Client: The target is 1969_t:CDS:1 from Ambispora: MSHLRPNIQKRPFTENEKRAIISMYLRYGPSWTLIASNLPGRSALMVKNFWYNMDERVRIRVKMSIARLI

The starting antibody Fv, numbered sequentially along each chain: VH: QVQLQESGPGLVKPSQTLSLTCTVSGYPINNRYVWNWIRQHPGKGLEWIGYILDEERISYNPSLKSRVTISRDTSKNQFSLKLSSVTAADTAVYYCARERLYDRYWGQGTLVTVSS VL: DVVMTQSPLSLPVTLGQPASISCRSSQSVVDIVGFNRLEWFQQRPGQSPRLLIYGGSSRASGVPDRFSGSGSGTDFTLKISRVEAEDVGVYYCYQSLPSPSTFGQGTKLEIK

Co-folded model of the target and the binder:
């Protein structure tokens, strides 16, 4: 009766992980291997996909933030 | 165990180029970390000089950018600092350091004195 | 450049008593996602700096829980709940946003 096998699924990024990705991008740019090295269990590809799949308005806000730091 | 060791001349004359090498052992220089140079002035504070991630991604302190070059030689597991046209104001202990977000590892530091 | 101002610059403390070090930045050091880009370093005599606190309040790996950080934006504090002999050294605050990264002047902690 209790024979349910759990599926292995790619877990979503936590809010802390999302903030860390954006925070590191602000400092190091699109250095996906470097960013992923700080996130246990996350690959560079996962981090890159998160960046490109996020709300475009957030990416624009981050880019504008970088321009102000110059 | 990872070790970072700075090496180079301890005395440099004004107007010359300061040249330092950081030799890394116990870990390969790669893109999982950035590789920094920092200096500490006598009686003053610490100053970030710059970092190298790889040959295409190098960042310098704007105050030094016109005089500084950071490079790496991964075959020797080394990265290097050149600072041109030095003055007495460049006298400091120079540190190399490996960095990622919450992970900082510093070399022992080497004193460079700029004096005629 | 962001100026990081520490207070006090010299801090004599009786062994076993608390210590507190203030750091004020000339601009906010919080990034767009709310991280305080503020770190604290310890430099023991004759040694290179060691990371103690990141994000304003999080302890780095291997740092004793008697060290704590607090604050946000422009005002940050490092506290040591009970000073031990091995805590002698210079403490620096450091910001990593915006560029260039800058350090405070340092606070020299000594045992009375």
């Amino acid at each position: 009766m209790s024979h349910l096998r759990p599926n292995i699924q790619k877990r979503p990024f936590t809010e802390n992980e999302k903030r860390a990705i954006i925070s590191m991008y602000l400092r190091y740019g699109p250095s996906w291997t470097l960013i992923a090295s700080n996130l246990p269990g996350r690959s560079a590809l996962m981090v890159k996909n998160f960046w490109y799949n996020m709300d475009e308005r957030v990416r624009i806000r981050v880019k504008m933030s970088i321009a102000r730091l110059i | 165990q990872v070790q970072l060791q700075e090496s180079g001349p301890g005395l440099v004359k004004p107007s010359q180029t300061l040249s330092l090498t950081c030799t890394v052992s116990g870990y390969p220089i790669n893109n999982r970390y950035v590789w920094n140079w920092i200096r500490q002035h006598p009686g003053k504070g610490l100053e970030w000089i710059g970092y190298i991630l790889d040959e295409e991604r190098i960042s310098y302190n704007p105050s030094l950018k016109s005089r500084v070059t950071i490079s790496r030689d991964t075959s020797k597991n080394q990265f290097s600092l050149k600072l041109s046209s030095v003055t007495a104001a460049d006298t400091a202990v120079y540190y190399c350091a490996r960095e990622r977000l919450y992970d900082r590892y510093w070399g022992q530091g080497t004193l460079v004195t700029v004096s005629s | 450049d962001v100026v990081m101002t520490q207070s006090p610059l010299s801090l004599p403390v009786t062994l076993g008593q608390p210590a507190s070090i203030s750091c004020r930045s000339s601009q906010s050091v919080v990034d767009i996602v709310g991280f305080n880009r503020l770190e604290w370093f310890q430099q023991r005599p004759g040694q290179s700096p060691r990371l103690l606190i990141y994000g304003g309040s999080s302890r780095a790996s291997g740092v004793p829980d008697r060290f704590s950080g607090s604050g946000s934006g422009t005002d940050f504090t490092l506290k040591i709940s009970r000073v031990e002999a091995e805590d002698v050294g210079v403490y620096y605050c450091y910001q990593s946003l915006p560029s260039p990264s800058t350090f405070g002047q340092g606070t020299k902690l000594e045992i009375k």

Consultant: All structures and binding outcomes here are computed predictions, not measurements.

Client: What happens in the first round, VH R32H + VL I32W + VL V33E?

Consultant: Computed binding drops sharply. Originally, VH R32 in CDR-H1 meets target S37, while VL I32 and V33 in CDR-L1 rest against target V62, R19 and I22. The variant has no reliable pose, but extra bulk and charge may suit that largely nonpolar patch poorly.

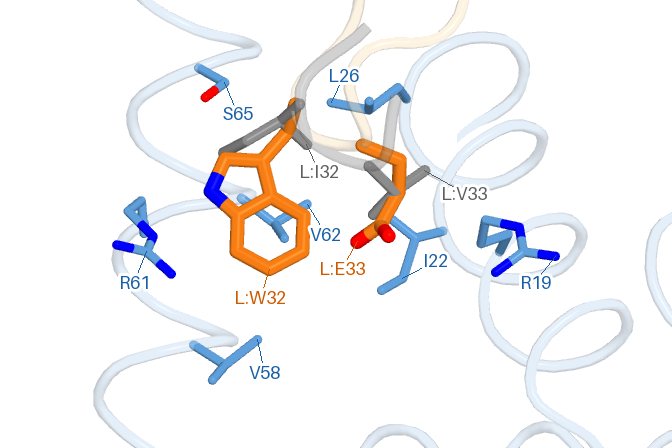
VL I32W + VL V33E near target R19, I22 and V62, with old side chains gray, new ones orange and target residues blue. Only one of the repeated predictions is pictured each time, with dashes for its possible hydrogen bonds; the description keeps to bonds found in a majority of the models.

Client: And VH R32V + VL I32D + VL R37I?

Consultant: The calculation strongly disfavors it and cannot place the antibody confidently. Isoleucine cannot reproduce VL R37's hydrogen bonds to target S23, and aspartate brings charge toward target V62. Either could contribute.

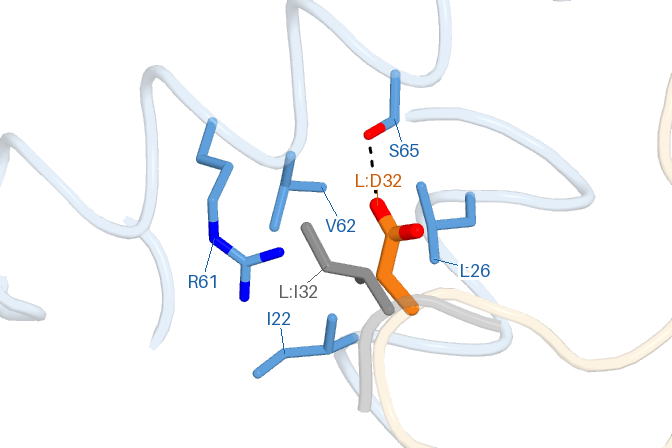
VL I32D near target I22, L26 and V62.

Client: What about VH R32K + VL F35N + VL P98V?

Consultant: This is predicted to be beneficial and becomes the working design. VL N35 hydrogen-bonds to target S23, which phenylalanine only grazed. VH K32 retains the contacts with target S37, and VL V98 in CDR-L3 stays against target L69, which gains a backbone hydrogen bond with VL S99. No replacement can take sole credit.

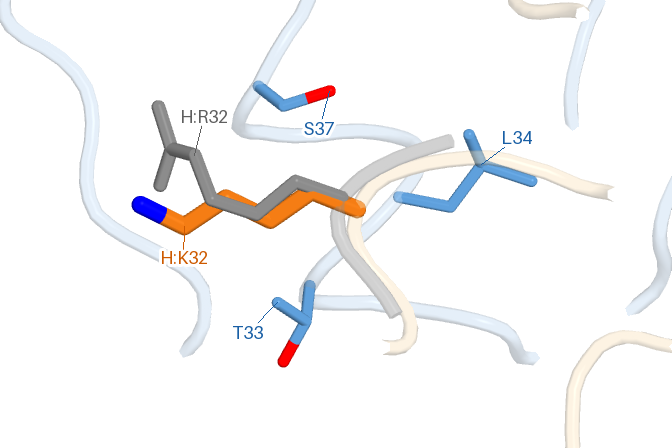
VH R32K beside target T33, L34 and S37.

Client: How does VL D31I fare?

Consultant: Computed binding falls steeply, leaving no dependable pose. This CDR-L1 aspartate hydrogen-bonds to target S23 and lies against L26. An isoleucine side chain cannot supply that bond.

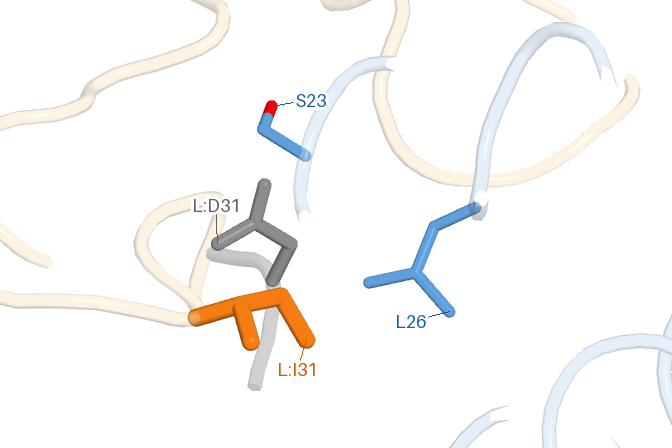
VL D31I beside target S23 and L26.

Client: And VH L53E + VH R100G + VL I32N?

Consultant: It is strongly disfavored, and its placement is uncertain. VH L53 in CDR-H2 covered target L34, VH R100 in CDR-H3 hydrogen-bonded to target S37, and VL I32 met target V62. Making hydrophobic contacts polar while removing the arginine plausibly undermines them all.

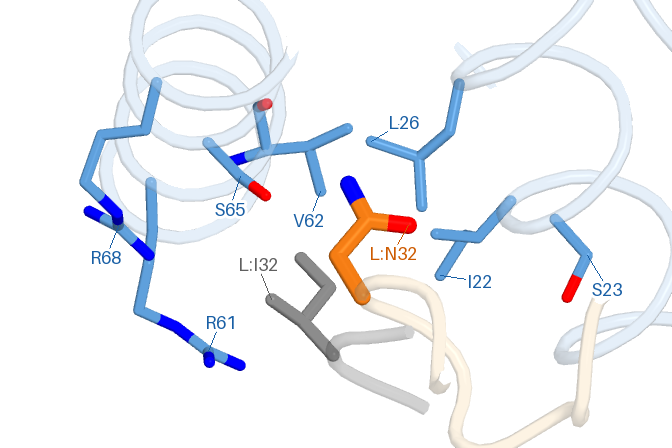
VL I32N, overlaid on the earlier design's pose, near target V62 and S65.

Client: What does VL I32N + VL Y94R + VL S96G do?

Consultant: It is predicted to be highly deleterious. VL N32 hydrogen-bonds to target S65 but gives up the packing against V62. In CDR-L3, VL R94 puts positive charge beside target R27, which VL G96 scarcely reaches. Repulsion and lost packing probably outweigh the new bond.

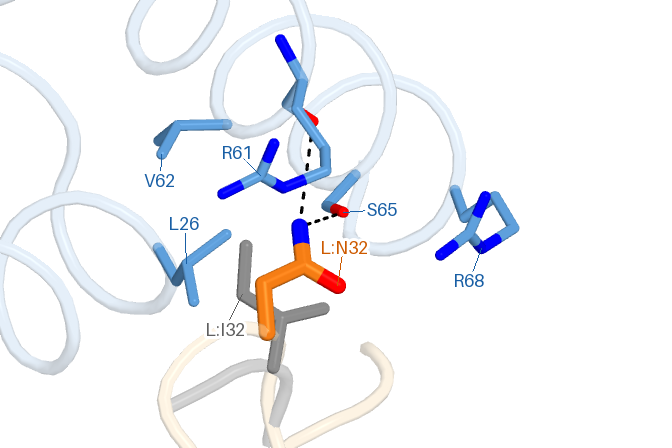
VL I32N near target R61, V62 and S65.

Client: What about VL D31S?

Consultant: Computed binding goes down. Serine loses the hydrogen bond to target S23 and only brushes L26, suggesting that polarity is insufficient without aspartate's reach or charge.

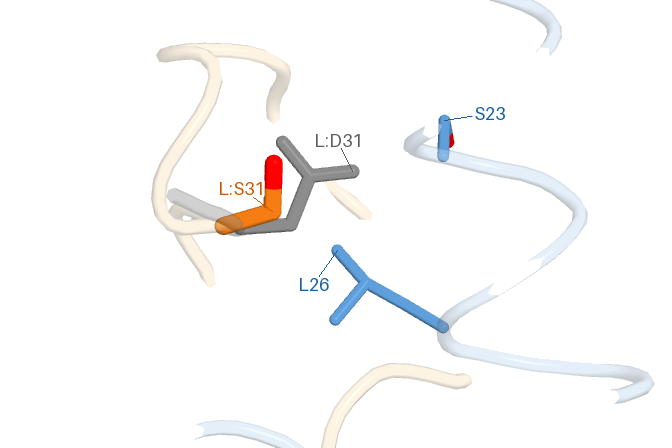
VL D31S with target S23 and L26.

Client: And VL D31W?

Consultant: The calculation heavily disfavors it, finding no convincing pose. The large ring presumably cannot fit where aspartate bonds to target S23.

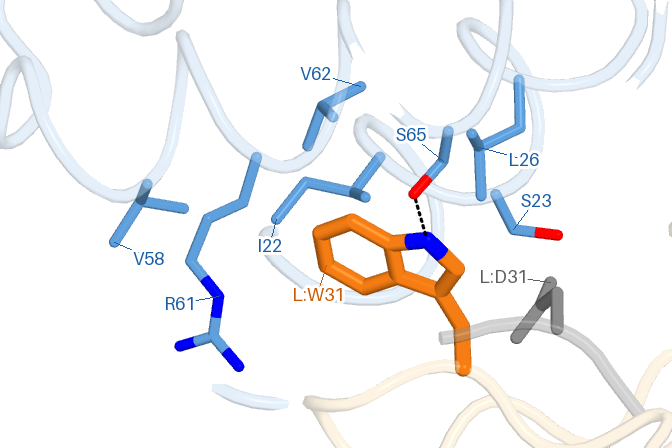
VL D31W among target I22, S23, L26 and V62.

Client: How about VH L101V + VL D31T + VL S96R?

Consultant: Computed binding plunges, with no trustworthy pose. VH L101 in CDR-H3 lay against target M24, its backbone bonded to target N38. Valine may disturb that, but losing VL D31 and placing arginine near target R27 are also plausible causes.

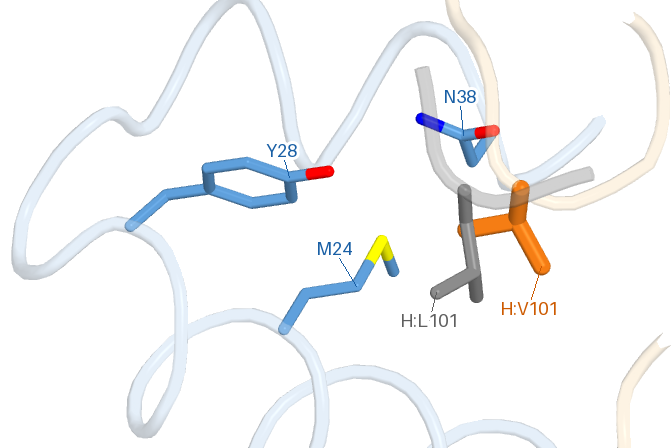
VH L101V near target M24, Y28 and N38.

Client: And VH K32D + VH L101I + VL V33L?

Consultant: This round is predicted to be very deleterious. It reverses the charge beside target S37 and reshapes side chains that met target M24, R19 and I22. Without a settled pose, the cause stays unclear.

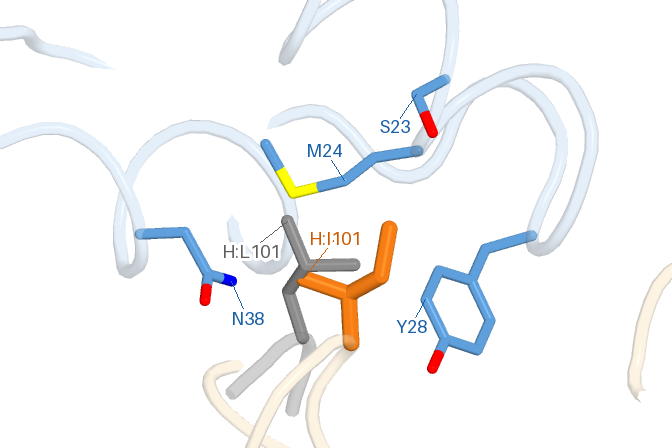
VH L101I near target M24, Y28 and N38.

Client: What comes of VH K32Y + VH L101S + VL I32N?

Consultant: It is strongly disfavored, again without a credible pose. The original residues contacted target S37, M24 and V62, respectively. Every variant with VL I32N has fared badly in the predictions, though none isolates it.

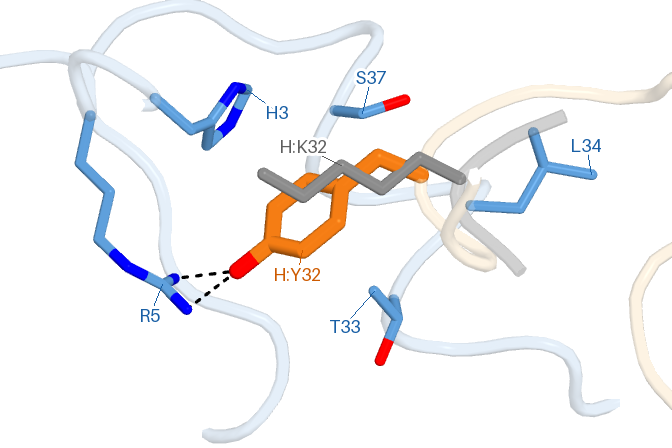
VH K32Y beside target T33, L34 and S37.

Client: What about VH L101N?

Consultant: Computed binding goes up, making this the working design. Asparagine still lies against target M24, while its backbone hydrogen bond shifts from target N38 to Y28. Neighboring VH R100 gains packing against target L34 and S37, so the loop may sit better. Evidently this position need not be hydrophobic.

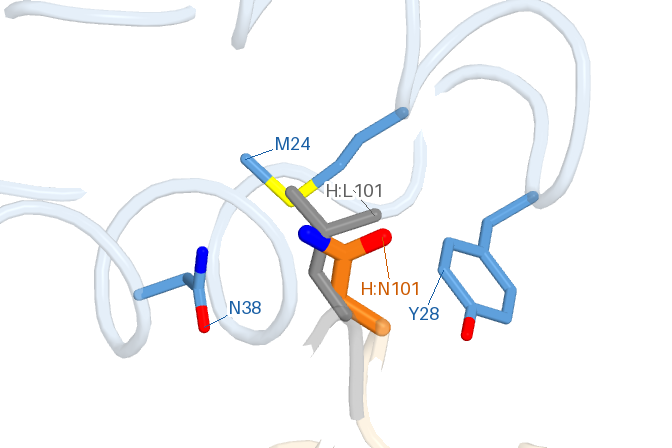
VH L101N with target M24, Y28 and N38.

Client: And VH N101D + VL R37K + VL P100Y?

Consultant: That is predicted to be neutral and is not kept. VH D101 trades packing against target M24 for a hydrogen bond to N38, and VL K37 loses arginine's bond to target S23. VL Y100 reaches target I70 and the L69 backbone, where proline made no lasting contact. Gains and losses may cancel.

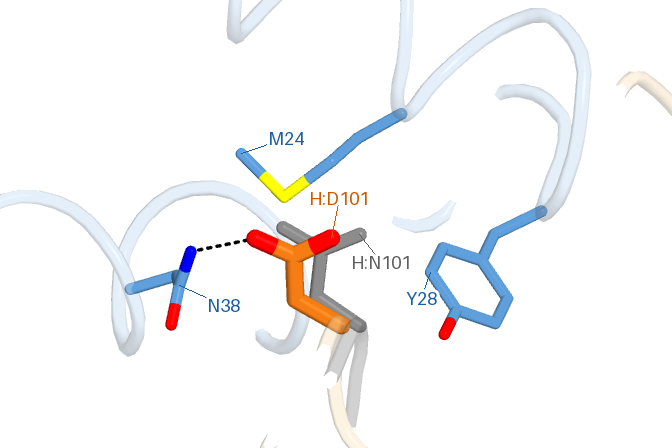
VH N101D with target M24, Y28 and N38.

Client: How does VH V34A + VH L53I + VL P100I do?

Consultant: The calculation favors it, and it becomes the working design. VH A34 keeps contact with target Y28, and VH I53 adds that ring to its contacts with target S31 and L34. VL I100 now meets target I70, while VL V98 gains target I66 and I70 and a backbone bond to R27. Broader hydrophobic packing is the likely shared explanation.

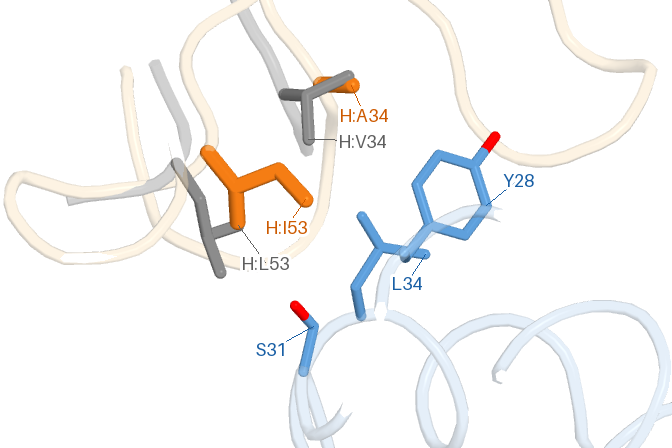
VH V34A + VH L53I near target Y28, S31 and L34.

Client: And VL S96D?

Consultant: Computed binding is essentially unchanged, so serine stays. Aspartate keeps the contact with target R27 and adds a salt bridge. The contacts don't explain why that brings no gain.

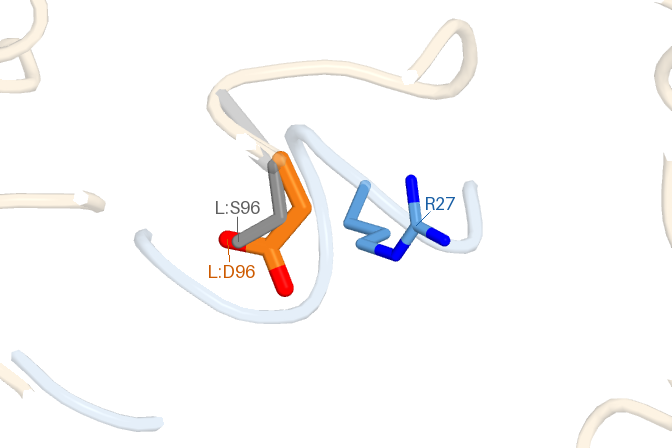
VL S96D beside target R27.

Client: What about VH Y33L + VL I32V + VL L97F?

Consultant: It is predicted to be deleterious. The shorter VL V32 only skims target R61 and V62, where isoleucine fitted closely. VH L33 remains peripheral, but nearby VH N31 loses its hold on target T33 and L34. VL F97 meets target L69 as leucine did, so the cost may lie in CDR-H1 or CDR-L1.

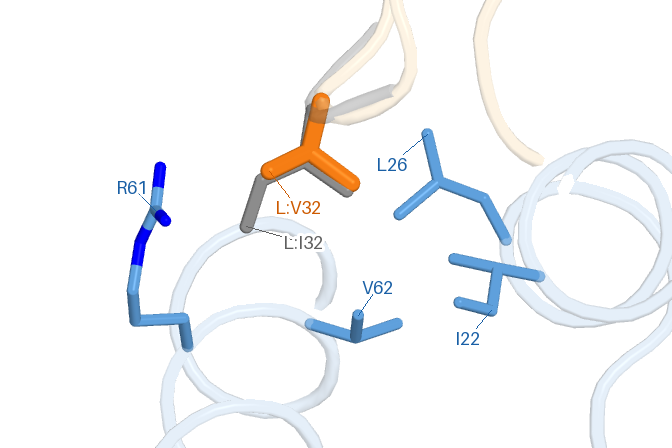
VL I32V near target I22, R61 and V62.

Client: And VH A34V + VH I53L + VH N101P?

Consultant: Computed binding goes far down. The restored VH V34 and L53 both touch target Y28, though the leucine misses target L34. VH P101 fits against target M24, Y28 and N38 but loses the backbone bond to Y28, consistent with proline lacking an amide hydrogen. VH R100 also loses contacts with target L34 and S37. Proline is a likely culprit, but is not isolated.

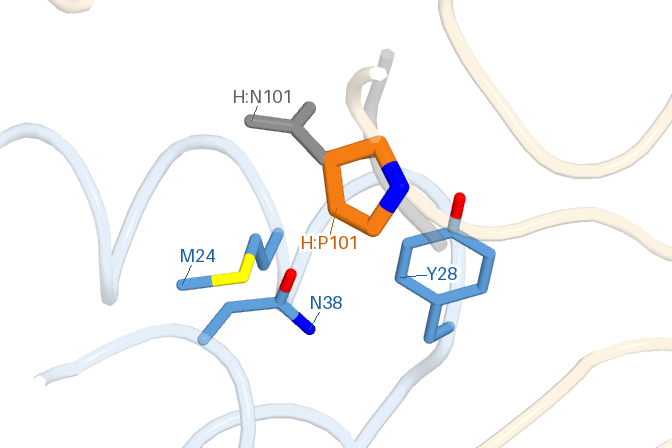
VH N101P with target M24, Y28 and N38.

Client: Which design is best overall?

Consultant: The one carrying VH R32K + V34A + L53I + L101N and VL F35N + P98V + P100I. Its computed binding is far better than the starting design's, and its interface is confidently predicted.

Its sequence: VH: QVQLQESGPGLVKPSQTLSLTCTVSGYPINNKYAWNWIRQHPGKGLEWIGYIIDEERISYNPSLKSRVTISRDTSKNQFSLKLSSVTAADTAVYYCARERNYDRYWGQGTLVTVSS VL: DVVMTQSPLSLPVTLGQPASISCRSSQSVVDIVGNNRLEWFQQRPGQSPRLLIYGGSSRASGVPDRFSGSGSGTDFTLKISRVEAEDVGVYYCYQSLVSISTFGQGTKLEIK

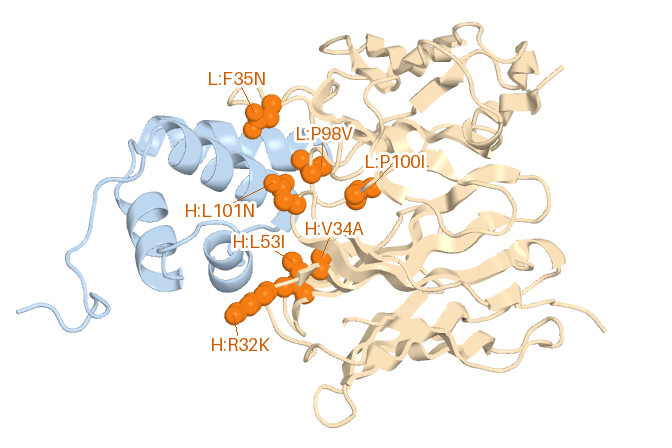
The final complex, with the target pale blue, the binder pale orange and side chains that differ from the start as orange spheres.

Client: What does this target want from a binder?

Consultant: The predictions favor hydrogen-bond partners for target S23: aspartate at VL 31, which beats every alternative tried, and probably asparagine at VL 35. They prefer asparagine to leucine at VH 101, against target M24 and Y28. Alongside it, VH E99 pairs with target R27 and Y28, and the long, basic VH K32 and R100 meet target S37.

Around these, the favored design uses aliphatic side chains: VH A34 and I53 at target Y28, VL I32 and V33 at target V62 and I22, and VL L97, V98 and I100 across target I66, L69 and I70. That evidence comes from combined replacements, so individual preferences are less certain.

The calculations argue against replacing VL D31 and, more tentatively, against polar or resized residues at VL 32, proline at VH 101 and added positive charge near target R27.